An arginine at the edge of a loop, close to a second arginine on the neighboring helix, gives our site a distinctly positive patch. The target is an acetyltransferase of the GNAT family from the Rhizobium/Agrobacterium group, and the binder is a 68-residue minibinder. Every structure and every effect on binding here comes from computer prediction, not measurement.

Target sequence: MLSVSIAKSPEDFEAASALCKELAEWDMAMVQAYGVDPDIVMDLYHGETATSLAARYLRDGAGLFLATWAGSPAGCLAFSPFDDLSDELHRFFVAPALRRRGIGRALMQSVMADIGFRRRRRLLAHTTIYMTDAVALYRAFGLELCPPFRDVPESVRHTEVFLSRRFDAPDRASREAG

Starting binder: SDEAIERLLDSMDLSPNERRNVEDSIEYLADVEDRIEFGGPGSVTDFERELARELAEALAELLEALEQ

Structure prediction before any mutation:
Amino acid sequence: MLSVSIAKSPEDFEAASALCKELAEWDMAMVQAYGVDPDIVMDLYHGETATSLAARYLRDGAGLFLATWAGSPAGCLAFSPFDDLSDELHRFFVAPALRRRGIGRALMQSVMADIGFRRRRRLLAHTTIYMTDAVALYRAFGLELCPPFRDVPESVRHTEVFLSRRFDAPDRASREAG
Amino acid sequence: SDEAIERLLDSMDLSPNERRNVEDSIEYLADVEDRIEFGGPGSVTDFERELARELAEALAELLEALEQ
Repeated sequence: MLSVSIAKSPEDFEAASALCKELAEWDMAMVQAYGVDPDIVMDLYHGETATSLAARYLRDGAGLFLATWAGSPAGCLAFSPFDDLSDELHRFFVAPALRRRGIGRALMQSVMADIGFRRRRRLLAHTTIYMTDAVALYRAFGLELCPPFRDVPESVRHTEVFLSRRFDAPDRASREAG
Repeated sequence: SDEAIERLLDSMDLSPNERRNVEDSIEYLADVEDRIEFGGPGSVTDFERELARELAEALAELLEALEQ
């Protein structure tokens, strides 16, 4: 049975850190095929602990959603403010054995419900070309490829993918439909 | 100030992710301090209080190392 909830307890962040460790191992293994030193990827994007995740995602305006499948940690997706008008997605991972069960969609739906369209102008994502499930998920929720919104080292530039979605004010016709 | 914090972090030999973790720790500590000051000790959980203590200790150790 699938359950998705926002991480709040030490146990939640321990589970999230274990998933982030799996993500790091997978990412470092994949990136070698693209001529990138895995240590650079570790230094740039990985090394999270339960403590660091809690500090980052317990703050106001941020959050980390944890998915469990049959009582076991199955995936996570986080978000935090990027600037006054934008949020950024972080830490997306679904355990490989549990993919194609709607876990990624459920995580994304929970994040979208939490961040609310009324408060933000943009949603941002920064991932890699080989994280095809993440790219597909983000596009399914209306994010599209965009120019980089941060600098990345030359050595990783060829694998980095940036996506964004802009939000408009609620459609007047939609509000009055009934 | 943000510039003072940036100069402190520049003096450290941190990876980009380590730098972000230190920045997040500083921001978390400020958030907890504000919540306790304005909302009292019941405005944070036992977990948040212990996390703040742990992060404050880690930052103090980093500052002492810089003074060496």

Those arginines are the target's Arg59 and Arg56, and the binder's second helix lies across them. The start of that helix meets target Asp43, while the third helix places binder Phe47 near target Phe13. Mutations always refer to the binder.

## Mutant 1

Phe47His is strongly disfavored by the calculation. The original phenylalanine rests against the target's Lys8, Ser9, Pro10, Phe13, Ala54 and Leu58, a largely nonpolar pocket. With histidine, no reliable bound arrangement emerges. A smaller, polar ring probably gains too little from burial there.

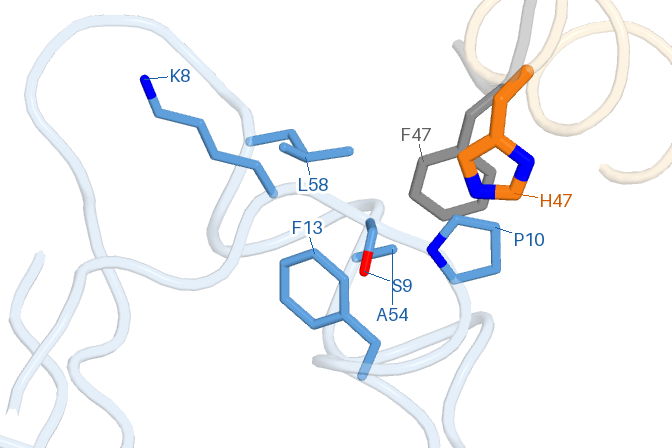
Phe47His, overlaid on the earlier pose near target Pro10, Phe13 and Leu58, with the old side chain gray, the new one orange and target residues blue. Throughout, dashed lines are the polar contacts of just the one model drawn; only those that persist from model to model count as bonds in the text.

## Mutant 2

Together, Ser1Val, Asn21Gln, Tyr28Phe and Asp31Glu are expected to help. Asn21 only grazed the target, whereas the longer Gln21 hydrogen-bonds to the backbone of target Gly47 and leans on Ser52. Phe28 keeps the tyrosine's contacts with target Ala55 and Arg59 and adds Leu58. Glu31 lies along target Arg59 and reaches the backbone of Asp60, where aspartate fell short. Position 1 makes no lasting contact either way.

Extra reach and a less polar ring are plausible reasons, though we cannot divide the credit. All four mutations carry forward as the current lead.

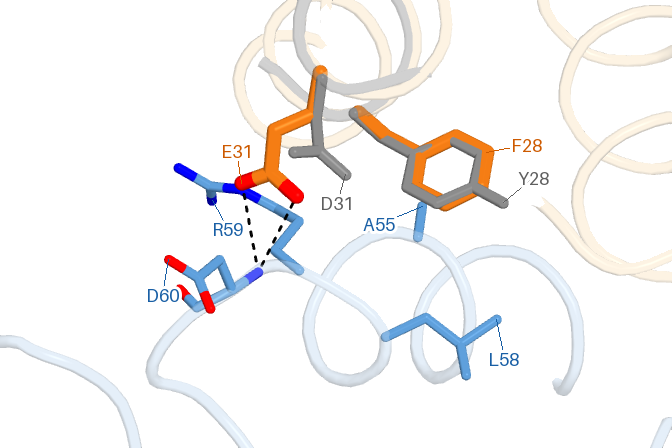
Tyr28Phe and Asp31Glu beside target Ala55, Leu58, Arg59 and Asp60.

## Mutant 3

Asp24Gly is expected to hurt. The aspartate forms salt bridges with both target arginines, while glycine merely brushes target Ala55. Binder Glu27 picks up a salt bridge to Arg59 and other contacts shift, apparently without making up the loss. Glycine may also loosen the helix.

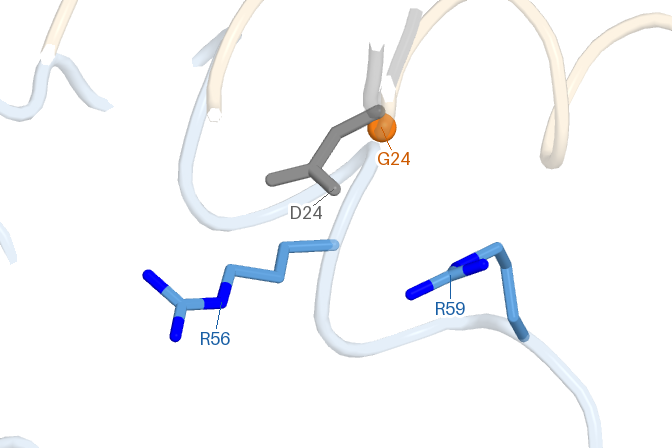
Asp24Gly opposite target Arg56 and Arg59.

## Mutant 4

The calculation heavily disfavors Ser15Asp, Gln21Arg, Phe28Tyr and Glu31Asp as a set. Arg21 preserves the glutamine's contacts, but Asp15 no longer touches target Asp43, perhaps because the acids repel. Tyr28 gives up target Leu58, and Asp31 loses the backbone hydrogen bond while sitting near the like charge of target Asp60. Any of these may contribute.

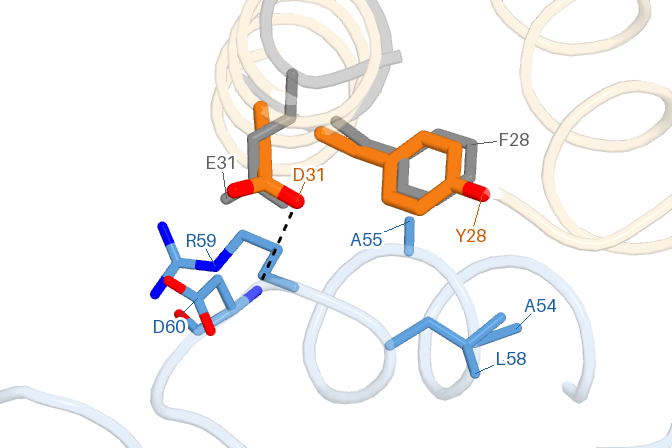
Phe28Tyr and Glu31Asp near target Ala55, Leu58, Arg59 and Asp60.

## Mutant 5

Asn17Leu, Arg20Lys, Arg35Val and Phe47Gln are expected to hurt badly, and the complex cannot be placed with confidence. In the current lead, Asn17 hydrogen-bonds to the backbones of target Asp43 and His46, Arg20 pairs with target Glu48, and Arg35 skims target Leu58. Leucine has no side-chain hydrogen bonds to offer, and glutamine brings a polar amide to the Phe47 pocket, making both reasonable suspects.

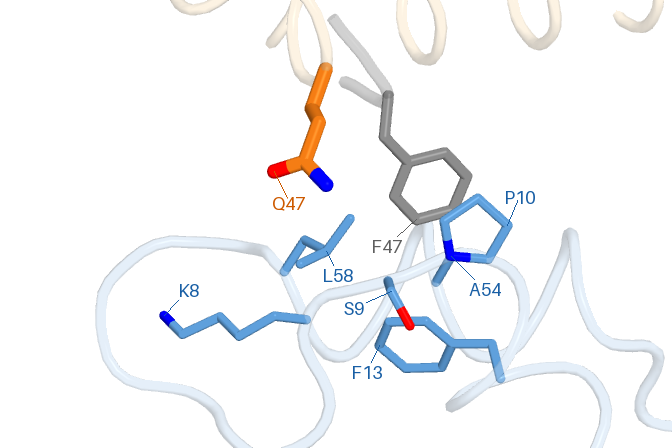
Phe47Gln, overlaid on the earlier pose among target Pro10, Phe13, Ala54 and Leu58.

## Mutant 6

On its own, Phe47Glu is sharply disfavored by the calculation. We lose any dependable model of the complex. Replacing the ring with a carboxylate against target Pro10, Phe13 and Leu58 would be costly, and nearby Lys8 evidently offers no rescue.

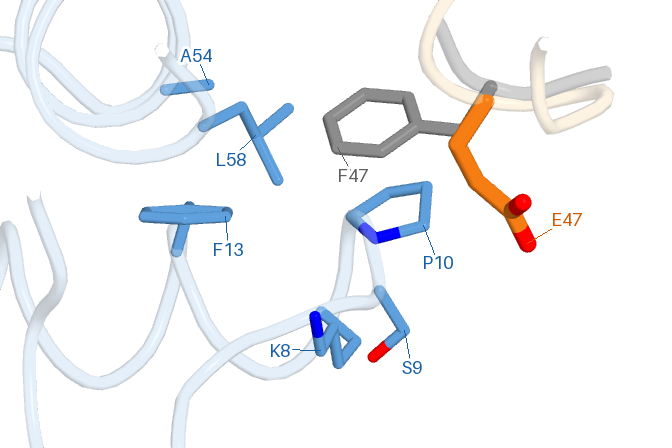
Phe47Glu, overlaid on the earlier pose beside target Lys8, Pro10, Phe13 and Leu58.

## Mutant 7

Gln21Asn, Phe28Tyr, Glu31Asp and Phe47Tyr are expected to hurt in combination. The first three restore starting residues, giving up contacts with target Gly47, Leu58 and Asp60, although Asn21 finds a hydrogen bond to target Arg56. Binder Asp24 also loses its salt bridge to Arg59, while Glu27 gains one.

Tyr47 retains the pocket contacts except target Ala54. The pocket seems able to accommodate this ring, but the reversions obscure what its hydroxyl costs.

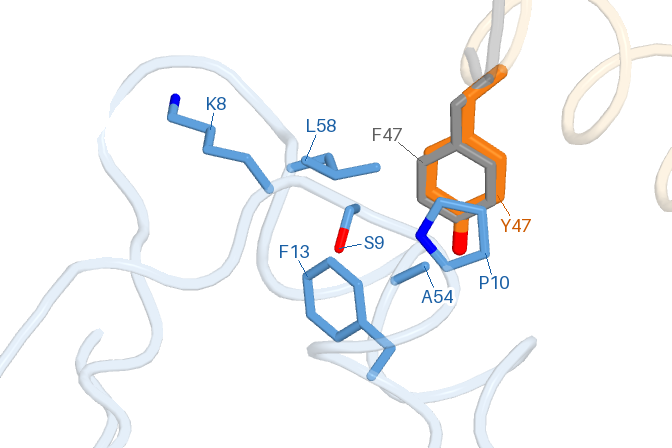
Phe47Tyr among target Pro10, Phe13, Ala54 and Leu58.

## Mutant 8

The set Ser15Asn, Pro16Met, Asn17Tyr and Gln21Phe is disfavored by the calculation. Asn15 scarcely reaches target Asp43, and Met16 keeps only Leu44. Tyr17 trades the hydrogen bonds to target Asp43 and His46 for one to Gly47, while Phe21 touches Ser52 but loses glutamine's hydrogen bond. The binder still docks, though its hold around Asp43 looks thinner.

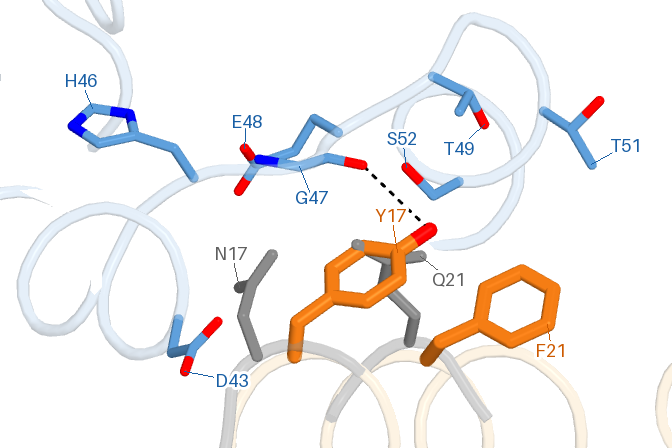
Asn17Tyr and Gln21Phe near target Asp43, His46, Gly47 and Ser52.

## Mutant 9

With Asn17Trp, Phe28Trp, Glu31Lys and Leu51Ile, the mutations are expected to hurt severely. No trustworthy pose remains, so we reason from the old contacts. Tryptophans could crowd the snug positions at 17 and 28, and Lys31 would put a positive charge beside target Arg59. Isoleucine also reshapes the side chain that touched target Thr51 and Ala54.

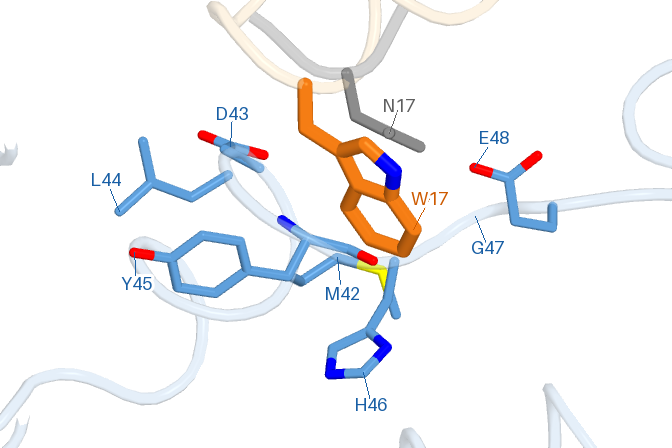
Asn17Trp, overlaid on the earlier pose along target Met42 through Glu48.

## Mutant 10

The calculation favors Ser15Pro. Serine and proline both sit against target Asp43, so the contacts do not explain the gain. Proline may stiffen the loop leading into the second helix, holding binder Pro16 and Asn17 in place. This mutant becomes the current lead.

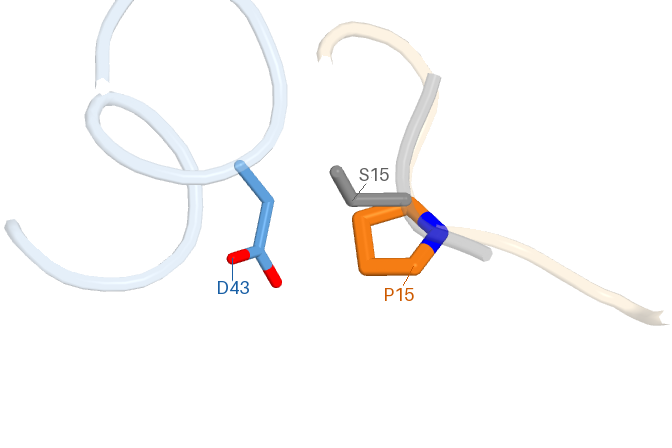
Ser15Pro next to target Asp43.

## Mutant 11

Phe47His, now in the Pro15 background, is expected to hurt greatly. Phenylalanine fills the same pocket around target Phe13, and histidine again leaves the docking uncertain. Whatever the proline contributes, it does not appear to compensate for a polar ring here.

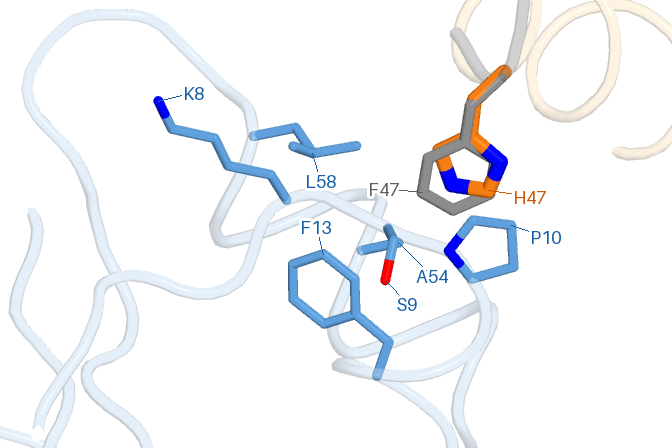
Phe47His, overlaid on the earlier pose facing target Pro10, Phe13 and Leu58.

## Mutant 12

Ala58Gln is expected to make little difference. The alanine has no consistent contact, and glutamine only just reaches target Thr51. This looks like the rim of the interface, and the current lead keeps its alanine.

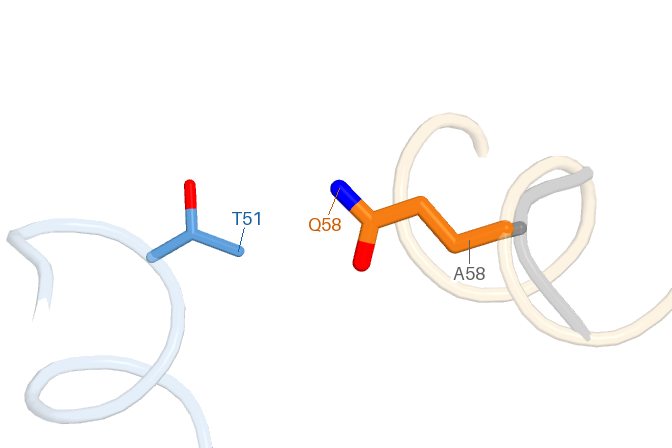
Ala58Gln near target Thr51.

## Mutant 13

Pro15Gln, Asn17Asp, Ser25Asp and Glu27Pro are strongly disfavored by the calculation, with no credible complex predicted. Asn17 had nestled against target Leu44, Tyr45 and His46, and aspartate would bring a negative charge there, close to Asp43. Gln15 removes the favored proline, and Asp25 adds charge near target Ala55. Pro27 replaces a contact with target Arg59 and could kink the helix, so the fold itself may suffer.

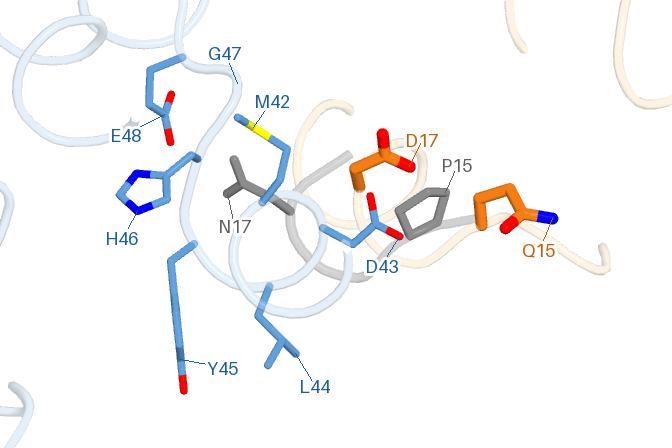
Asn17Asp and Pro15Gln, overlaid on the earlier pose beside target Met42 through Glu48.

## Mutant 14

Asn17His, Glu27Ile, Glu31Leu and Phe47Ala are together expected to hurt a great deal. The prediction settles on no convincing arrangement. Alanine would leave the pocket at target Phe13 mostly empty, two acids disappear from beside target Arg59, and histidine may fit the His46 backbone differently from asparagine. Their separate costs are unknown.

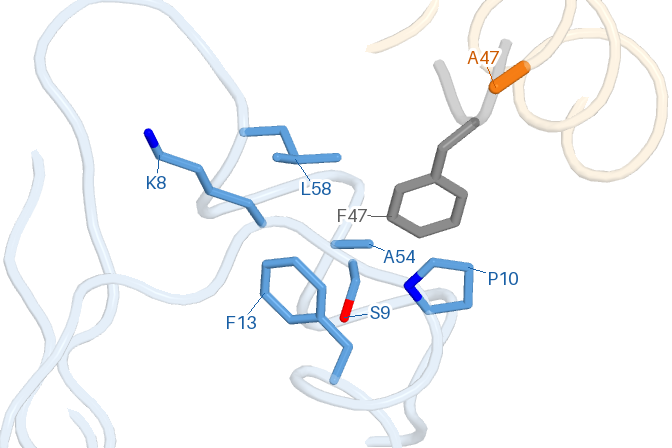
Phe47Ala, overlaid on the earlier pose by target Pro10, Phe13, Ala54 and Leu58.

## Mutant 15

The calculation disfavors Asn17Glu, Phe28Asn, Glu31His and Leu51Val by a wide margin. Again the binder's placement is unreliable. Glu17 would put an acid near target Asp43, and His31 removes one from beside target Arg59. Asn28 and Val51 offer less nonpolar surface to target Ala55 and Ala54, respectively. The losses may well add up, even with binder Phe47 intact.

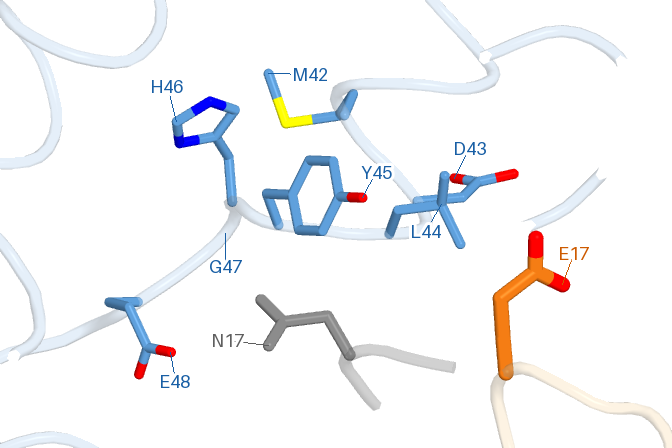
Asn17Glu, overlaid on the earlier pose along target Met42 through Glu48.

## What the target asks for

The best design is mutant 10, carrying Ser1Val, Ser15Pro, Asn21Gln, Tyr28Phe and Asp31Glu. It is favored over the start, and its interface is predicted with confidence.

Final binder: VDEAIERLLDSMDLPPNERRQVEDSIEFLAEVEDRIEFGGPGSVTDFERELARELAEALAELLEALEQ

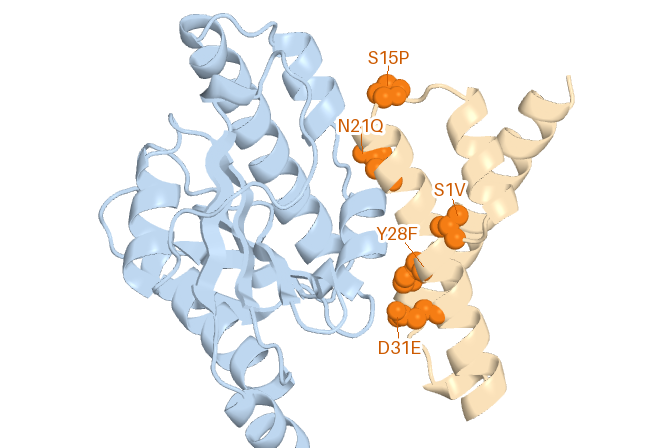
The final complex, with the target pale blue, the binder pale orange and side chains that differ from the start as orange spheres.

The predictions favor phenylalanine at binder position 47, in the pocket around target Pro10, Phe13 and Leu58. They also favor aspartate at 24, bridging target Arg56 and Arg59, and proline at 15 beside target Asp43. Single mutations support each of these choices.

Evidence from combined mutations points to Asn17 and Gln21 for hydrogen bonds to the target's backbone, Phe28 against Ala55 and Arg59, and Glu31 reaching Asp60. The contact between Phe28 and target Leu58 is absent from the final model, so it is a less certain asset. Binder Pro16, Glu27 and Leu51 add supporting contacts, while position 58 seems tolerant.

Above all, the predictions argue against histidine or an acid at 47, and against stripping the side chain from 24. More tentatively, they discourage new acids near target Asp43, bulky replacements for Asn17, and a proline in the middle of the second helix.